The target is the ferredoxin subunit of a bacterial bifunctional 3-phenylpropionate/cinnamic acid dioxygenase.

Target sequence: MSFTDVCSVSDVPSDAGLRIDTGPEAVAVFKIDGDFYAIEDKCPHGDWSLSDGYLDGGLIECSLHMAKFCVKTGKVCAPPAIRDVKVFPIKVVGDRVLIDLEPEAGI

Starting nanobody (numbered sequentially along the chain): QVQLVESGGGLVQPGGRLRLSCAASGFTSIPLLMQWYRQSPGTERELVAAIAGRSGRTDYGDSVKGRFTISRDNAKTTVYLEMNSLKPEDTATYYCSARAGPNFYWGRGTQVTVSS

Backbone model:
Amino acid sequence: MSFTDVCSVSDVPSDAGLRIDTGPEAVAVFKIDGDFYAIEDKCPHGDWSLSDGYLDGGLIECSLHMAKFCVKTGKVCAPPAIRDVKVFPIKVVGDRVLIDLEPEAGI
Amino acid sequence: QVQLVESGGGLVQPGGRLRLSCAASGFTSIPLLMQWYRQSPGTERELVAAIAGRSGRTDYGDSVKGRFTISRDNAKTTVYLEMNSLKPEDTATYYCSARAGPNFYWGRGTQVTVSS
Repeated sequence: MSFTDVCSVSDVPSDAGLRIDTGPEAVAVFKIDGDFYAIEDKCPHGDWSLSDGYLDGGLIECSLHMAKFCVKTGKVCAPPAIRDVKVFPIKVVGDRVLIDLEPEAGI
Repeated sequence: QVQLVESGGGLVQPGGRLRLSCAASGFTSIPLLMQWYRQSPGTERELVAAIAGRSGRTDYGDSVKGRFTISRDNAKTTVYLEMNSLKPEDTATYYCSARAGPNFYWGRGTQVTVSS
């Protein structure tokens, strides 16, 4: 497990996600009620970014496919979503956001 | 008042090109998504192209990949569709759509006819 400094807490919008594209797969970062969450950025239905989606009440809706996911858990809320999205380990140290961009790599 | 106004449609020969424009007004911020849809008589509306408001990421319907390009101006209030290598099956009414929050908005459409 290896945490990478990816952004400041102030870089993350309150009404959308921030895409982190520096690891082997893109990660979407969200700020919900002052807490930070990281999930898979690619919508399971196609090559579309969940960071560009509609964020409402801790749910992220893919703007193109309308699939909805819980930001905190990555769990699918309803069809058309066909699978959950991956959740990434995340922490805040000072004003920096750190993410384990390769949680499977150390196994 | 939100408005989407399409322009640039017309009659063109197979293999030709057109550029459609969609002027958006009345939005308080850049829409989450802007899209082009098309519809021929007796068919359902079909997604042609989409562009994300924040990132500018694009996607295309399979039948138009490599031939059509969606883009936008610097102010992000006008969206374009560059249509190349046009075929008779591209004949349709083309609609601009925008998503702002949970709501979708539609223009009145512009006709594209591809015929020899």

All structures and binding outcomes here come from computational predictions of the complex, and none was measured.

## Step 1: T58S

Carrying T58S, the binder was predicted to bind about as well as the starting design, which stayed the running best. Its Thr58, in CDR2, only grazed the target's Trp48, and serine did the same, so the threonine methyl group probably contributed little.

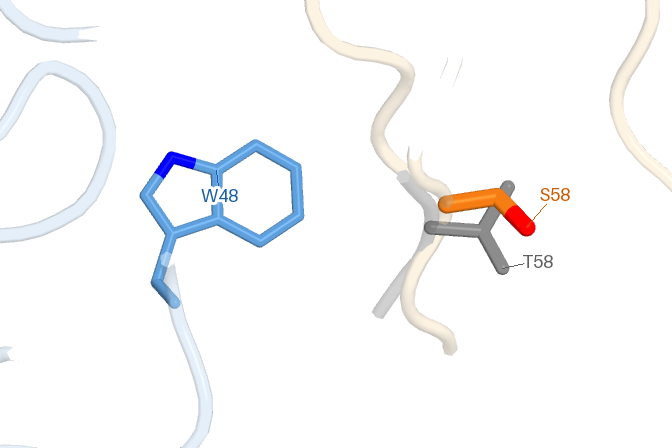
T58S beside target Trp48, with the old side chain in gray, the new one in orange and target residues in blue. These views use one predicted model apiece and draw its polar contacts as dashes; only those that persist from model to model count as bonds in the text.

## Step 2: T58Y

Where T58Y was made, predicted affinity was preserved. Even a large aromatic ring made only glancing contact with the target's Trp48, suggesting that this position lay at the fringe of the interface. The mutation was not kept.

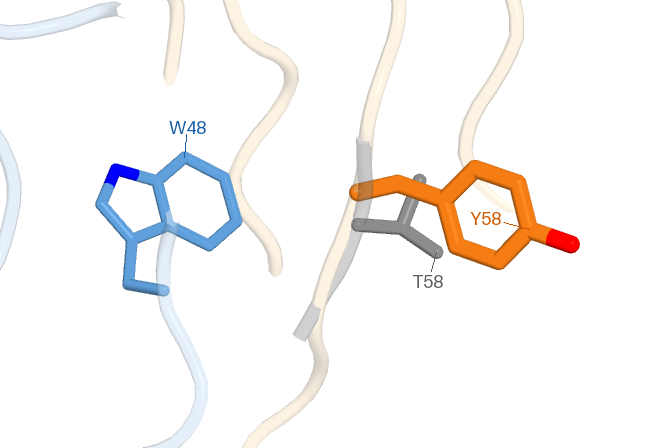
T58Y beside target Trp48.

## Step 3: R99K

The affinity prediction for R99K was a decline from the running best. The binder's Arg99, in CDR3, had formed a salt bridge with the target's Glu61. Lysine kept the positive charge, but the variant could not be placed reliably on the target, leaving the cause unclear. Arginine stayed.

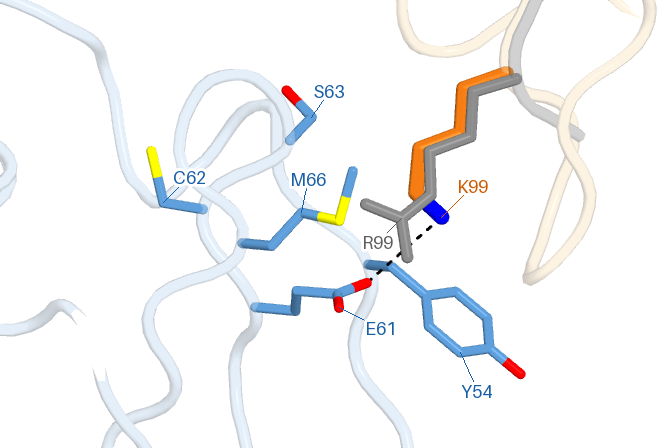
R99K with target Tyr54, Glu61, Cys62, Ser63 and Met66.

## Step 4: L32G

With L32G, the binder was severely impaired in modelled binding against the running best. Its Leu32, in CDR1, had rested against the target's Tyr54, and the variant gave no trustworthy complex. Glycine removes that hydrophobic surface and loosens the backbone, either of which could explain the loss. Leucine was retained.

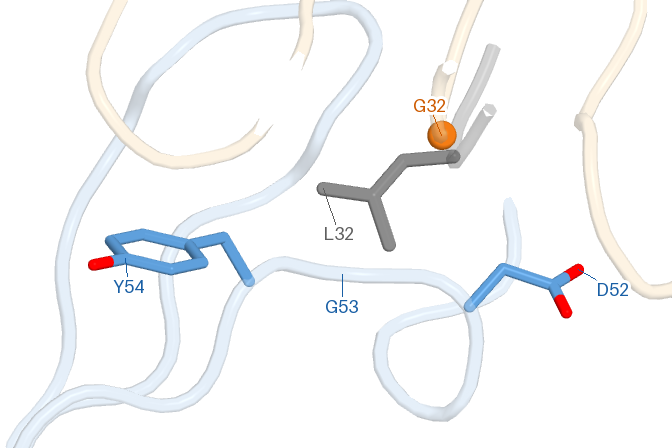
L32G with target Asp52, Gly53 and Tyr54.

## Step 5: D59L

Once D59L was made, predicted affinity climbed, and this became the running best. The binder's Asp59, in CDR2, had lain against the target's Trp48 and Leu64. Leucine packed against Trp48 and Asp47 of the target, while the binder's Arg99 gained contact with target Ser63. A hydrophobic side chain plausibly suited this patch better than a carboxylate, which is costly to strip of water and would have had an acidic neighbour.

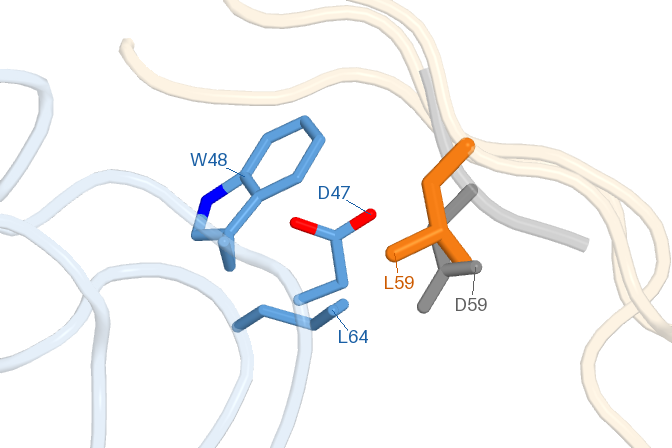
D59L with target Asp47, Trp48 and Leu64.

## Step 6: R99K

The computed affinity for R99K, now alongside D59L, showed no real departure from the running best. Lysine kept the salt bridge to the target's Glu61 and the contact with its Ser63, but lost arginine's hydrogen bonds to the backbone of target Cys62 and Ser63. The binder's Leu59 also left target Asp47. The charge pair seemed sufficient in this background, though the mutation was not adopted.

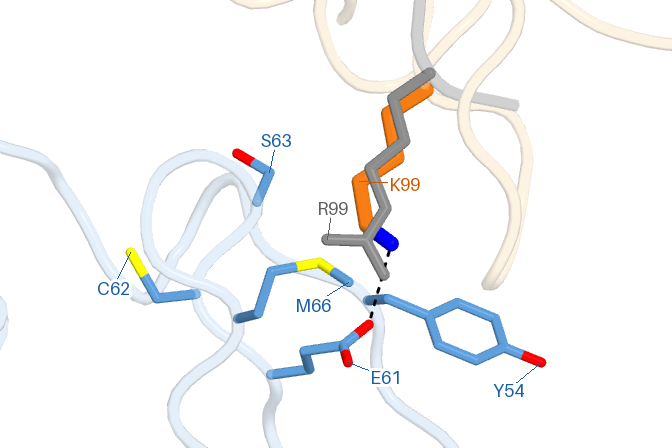
R99K near target Glu61, Cys62 and Ser63.

## Step 7: T58Y+P102Y

Carrying T58Y+P102Y, the binder improved on the running best in predicted binding, and both mutations went forward. In CDR3, Pro102 had touched only the target's Tyr54. Tyrosine kept that contact, reached target Asp56 and Glu61, and hydrogen-bonded to Asp56. The binder's Tyr58 still only brushed target Trp48, and its Leu59 lost contact with target Asp47. The wider reach of Tyr102 is the likelier explanation, since T58Y alone had been neutral in the starting design.

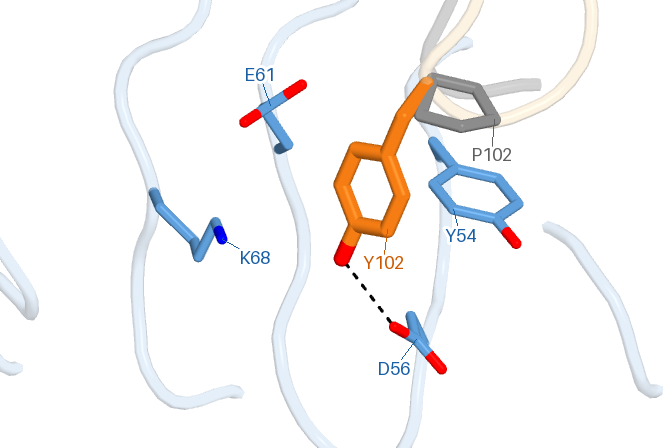
P102Y with target Tyr54, Asp56, Glu61 and Lys68.

## Step 8: A52S

Where A52S was introduced, modelled affinity slipped, so alanine stayed. The binder's Ala52, in CDR2, had nestled against the target's Trp48 and Asp52. Serine kept both contacts and added a hydrogen bond to that aspartate, so the contacts alone do not explain the decline. Perhaps burying a hydroxyl cost more than the bond returned.

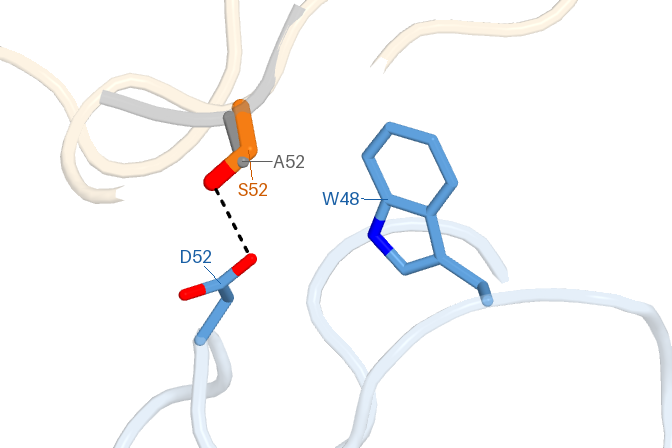
A52S with target Trp48 and Asp52.

## Step 9: L33R+Y58K

The prediction for L33R+Y58K was a steep drop in affinity from the running best, and the pair was discarded. The binder's Leu33, in CDR1, had sat against the target's Trp48, Ser63 and Leu64, whereas its Tyr58 was peripheral. No convincing binding mode emerged. A charge in leucine's largely hydrophobic niche is a reasonable suspect, but neither mutation was tested alone.

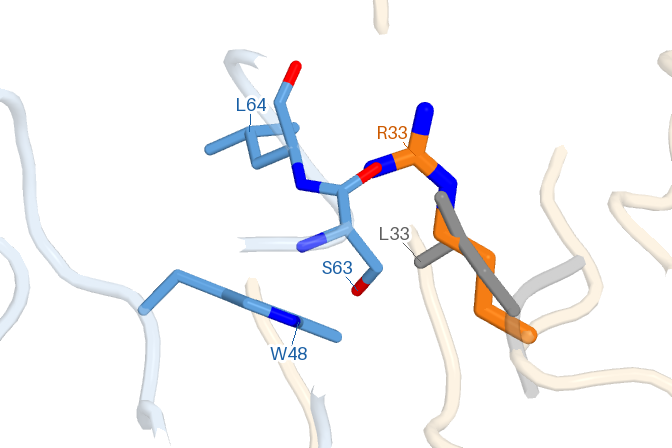
L33R with target Trp48, Ser63 and Leu64.

## Step 10: I51V+R57Y+Y102H

With I51V+R57Y+Y102H, the binder was expected to bind far more weakly than the running best, which stood. Its Ile51, in CDR2, had hardly met the target's Trp48. Its Arg57, despite lying against the target's like-charged Arg19, had made a hydrogen bond to target Ser49 and a salt bridge to target Asp52. The variant had no dependable placement. Losing that bridge, or the reach of the binder's Tyr102 toward target Asp56, may have hurt, but the effects cannot be separated.

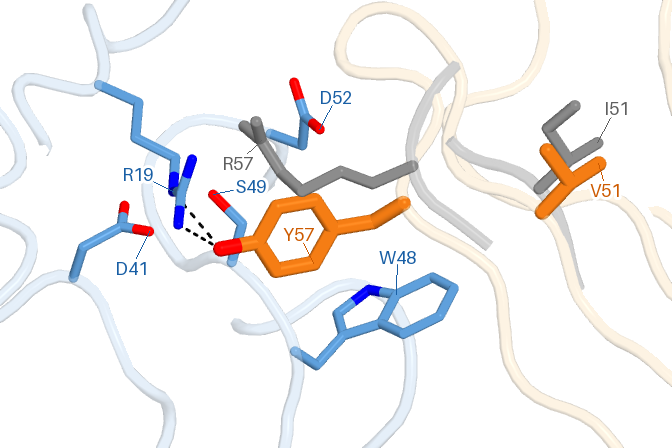
R57Y and I51V with target Arg19, Asp41, Trp48, Ser49 and Asp52.

## Step 11: I51V+S55T+R99K

Where I51V+S55T+R99K was made, predicted affinity held level, and the set was not kept. In CDR2, Val51 remained marginal, while Thr55 retained serine's hydrogen bond to the target's Asp52 and added packing against it. The binder's Lys99 again kept the salt bridge without the backbone hydrogen bonds.

Elsewhere, binder Arg54 gained a hydrogen bond to the backbone of target Gly17, and binder Tyr102 reached target Lys68. The binder's Arg57 and Leu59 lost their packing with target Arg19 and Leu64, respectively. These gains and losses may have cancelled.

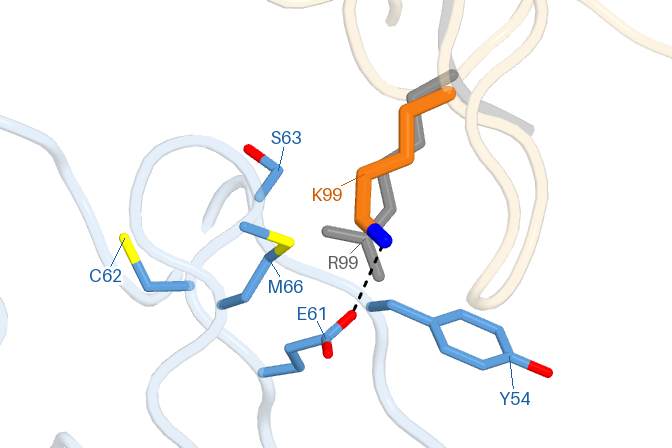
R99K among target Tyr54, Glu61, Cys62, Ser63 and Met66.

## Step 12: Y58N+L59Q

For Y58N+L59Q, computed affinity showed a decline from the running best, and neither mutation went forward. The binder's Asn58 skimmed the target's Trp48 as tyrosine had. Its Gln59 stayed against that tryptophan and hydrogen-bonded to the backbone of target Asp47, but lacked the contact with target Leu64 that leucine made in the running best. This fits a preference for hydrophobic packing at position 59, although L59Q was not isolated.

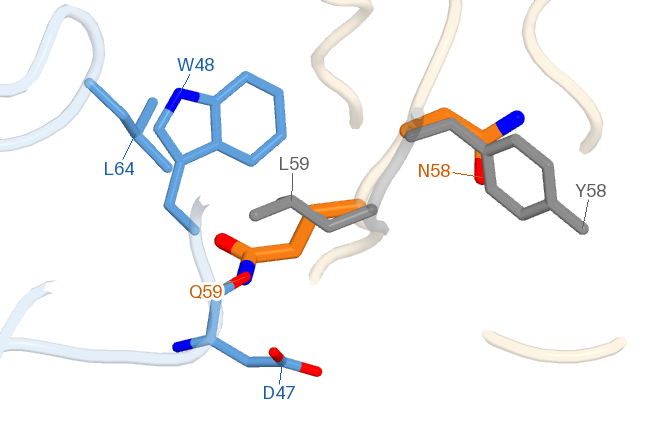
L59Q and Y58N with target Asp47, Trp48 and Leu64.

## Step 13: L33R+R57M+G101L

Carrying L33R+R57M+G101L, the binder fell far below the running best in predicted binding and was set aside. The mutations put a charge at its Leu33, removed the charge that paired its Arg57 with target Asp52, and added bulk at CDR3's Gly101, which had lightly touched target Tyr54. The complex was too uncertain to interpret, and any of these could have contributed.

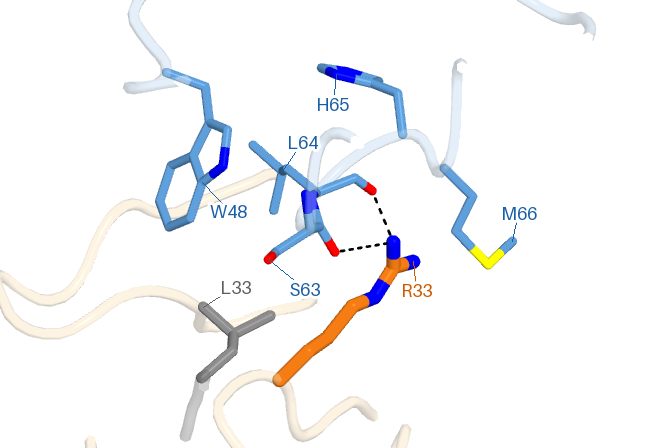
L33R with target Trp48, Ser63, Leu64, His65 and Met66.

## Step 14: I30L+R99K

With I30L+R99K in place, modelled affinity was preserved, and the running best did not change. Neither isoleucine nor leucine at CDR1 position 30 engaged the target consistently. The binder's Lys99 still paired with target Glu61 while giving up the backbone hydrogen bonds, and its Tyr102 picked up target Lys68.

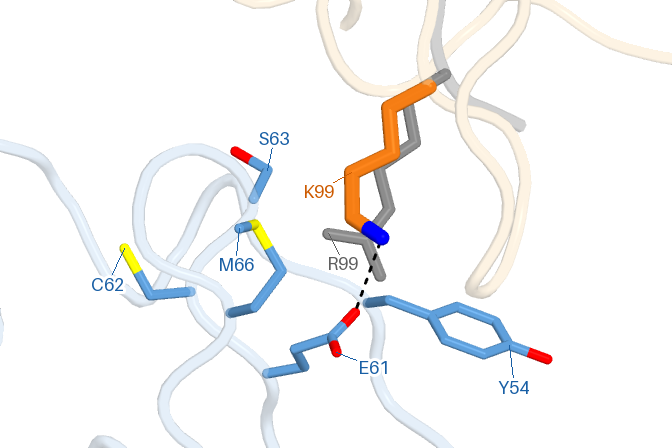
R99K beside target Glu61, Cys62 and Ser63.

## Step 15: L33Y+L59W+Y102F

The predicted result for L33Y+L59W+Y102F was a large loss of affinity against the running best, so all three were dropped. Both binder leucines had packed against the target's Trp48 and Leu64, where bulky rings may not have fitted. Phenylalanine also lacked the hydroxyl that the binder's Tyr102 could offer target Asp56. Without a credible model of the complex, these remain guesses.

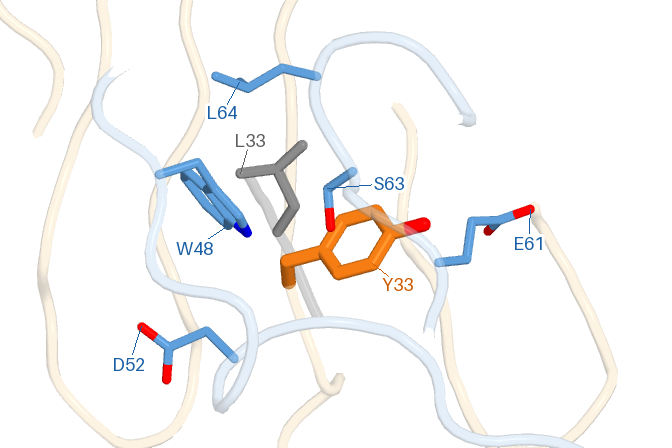
L33Y with target Trp48, Asp52, Glu61, Ser63 and Leu64.

## Step 16: A52P+L59Y

Bearing A52P+L59Y, the binder was greatly impaired in computed binding, and the running best stood. Its Ala52 and Leu59 had both lain against the target's Trp48, and the variant found no well-defined position. Proline may have distorted CDR2, or tyrosine may have crowded the tryptophan.

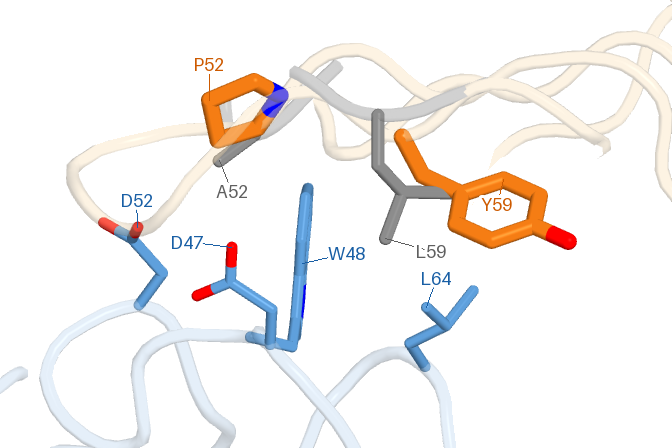
L59Y and A52P laid onto the earlier design's pose, with target Asp47, Trp48, Asp52 and Leu64.

## Step 17: I30L+G53L+S55T

Where I30L+G53L+S55T was made, predicted affinity climbed above the running best, and all three were kept. Binder positions 30 and 53 had no persistent target contact before or after, while Thr55 again added packing to the hydrogen bond with target Asp52. The binder's Arg54 gained a salt bridge to that aspartate and hydrogen bonds to the backbone of target Gly17 and Ser51. Replacing the adjacent glycine may have steadied CDR2, but no single mutation can be credited.

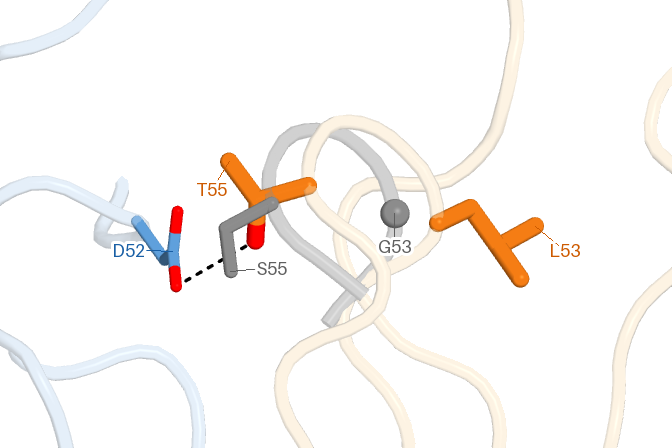
S55T and G53L with target Asp52.

## What this target wants from a binder

The best design came from step 17 and carried I30L+G53L+S55T+T58Y+D59L+P102Y. It was predicted to bind far better than the start, with moderate confidence in its modelled interface.

Final sequence: QVQLVESGGGLVQPGGRLRLSCAASGFTSLPLLMQWYRQSPGTERELVAAIALRTGRYLYGDSVKGRFTISRDNAKTTVYLEMNSLKPEDTATYYCSARAGYNFYWGRGTQVTVSS

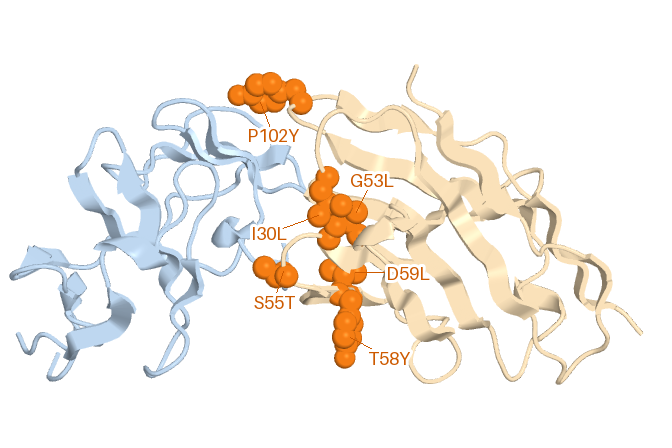
The final complex, with the target pale blue, the binder pale orange and side chains that differ from the start as orange spheres.

The predictions favored compact hydrophobic side chains around the target's Trp48: leucine at binder positions 33 and 59, and alanine at 52. The target's Tyr54 was covered by the binder's Leu32 and Tyr102, the latter also hydrogen-bonding to target Asp56. The binder's Phe104 lay against target Met66 but was never varied.

The target's acidic residues were best served by positive charges and hydrogen-bond donors. Its Asp52 engaged the binder's Arg54, Thr55 and Arg57, and its Glu61 paired with the binder's Arg99. Lysine at 99 was tolerated in later backgrounds but never came with a gain, while binder position 58 accepted both serine and tyrosine.

The predictions argued against glycine at binder position 32 and against polar residues at 52 or 59, even ones that added a hydrogen bond. Combinations that put arginine or tyrosine at 33, placed an aromatic ring at 59 or replaced Arg57 all fared far worse, so those changes look best avoided, though their individual effects were not resolved.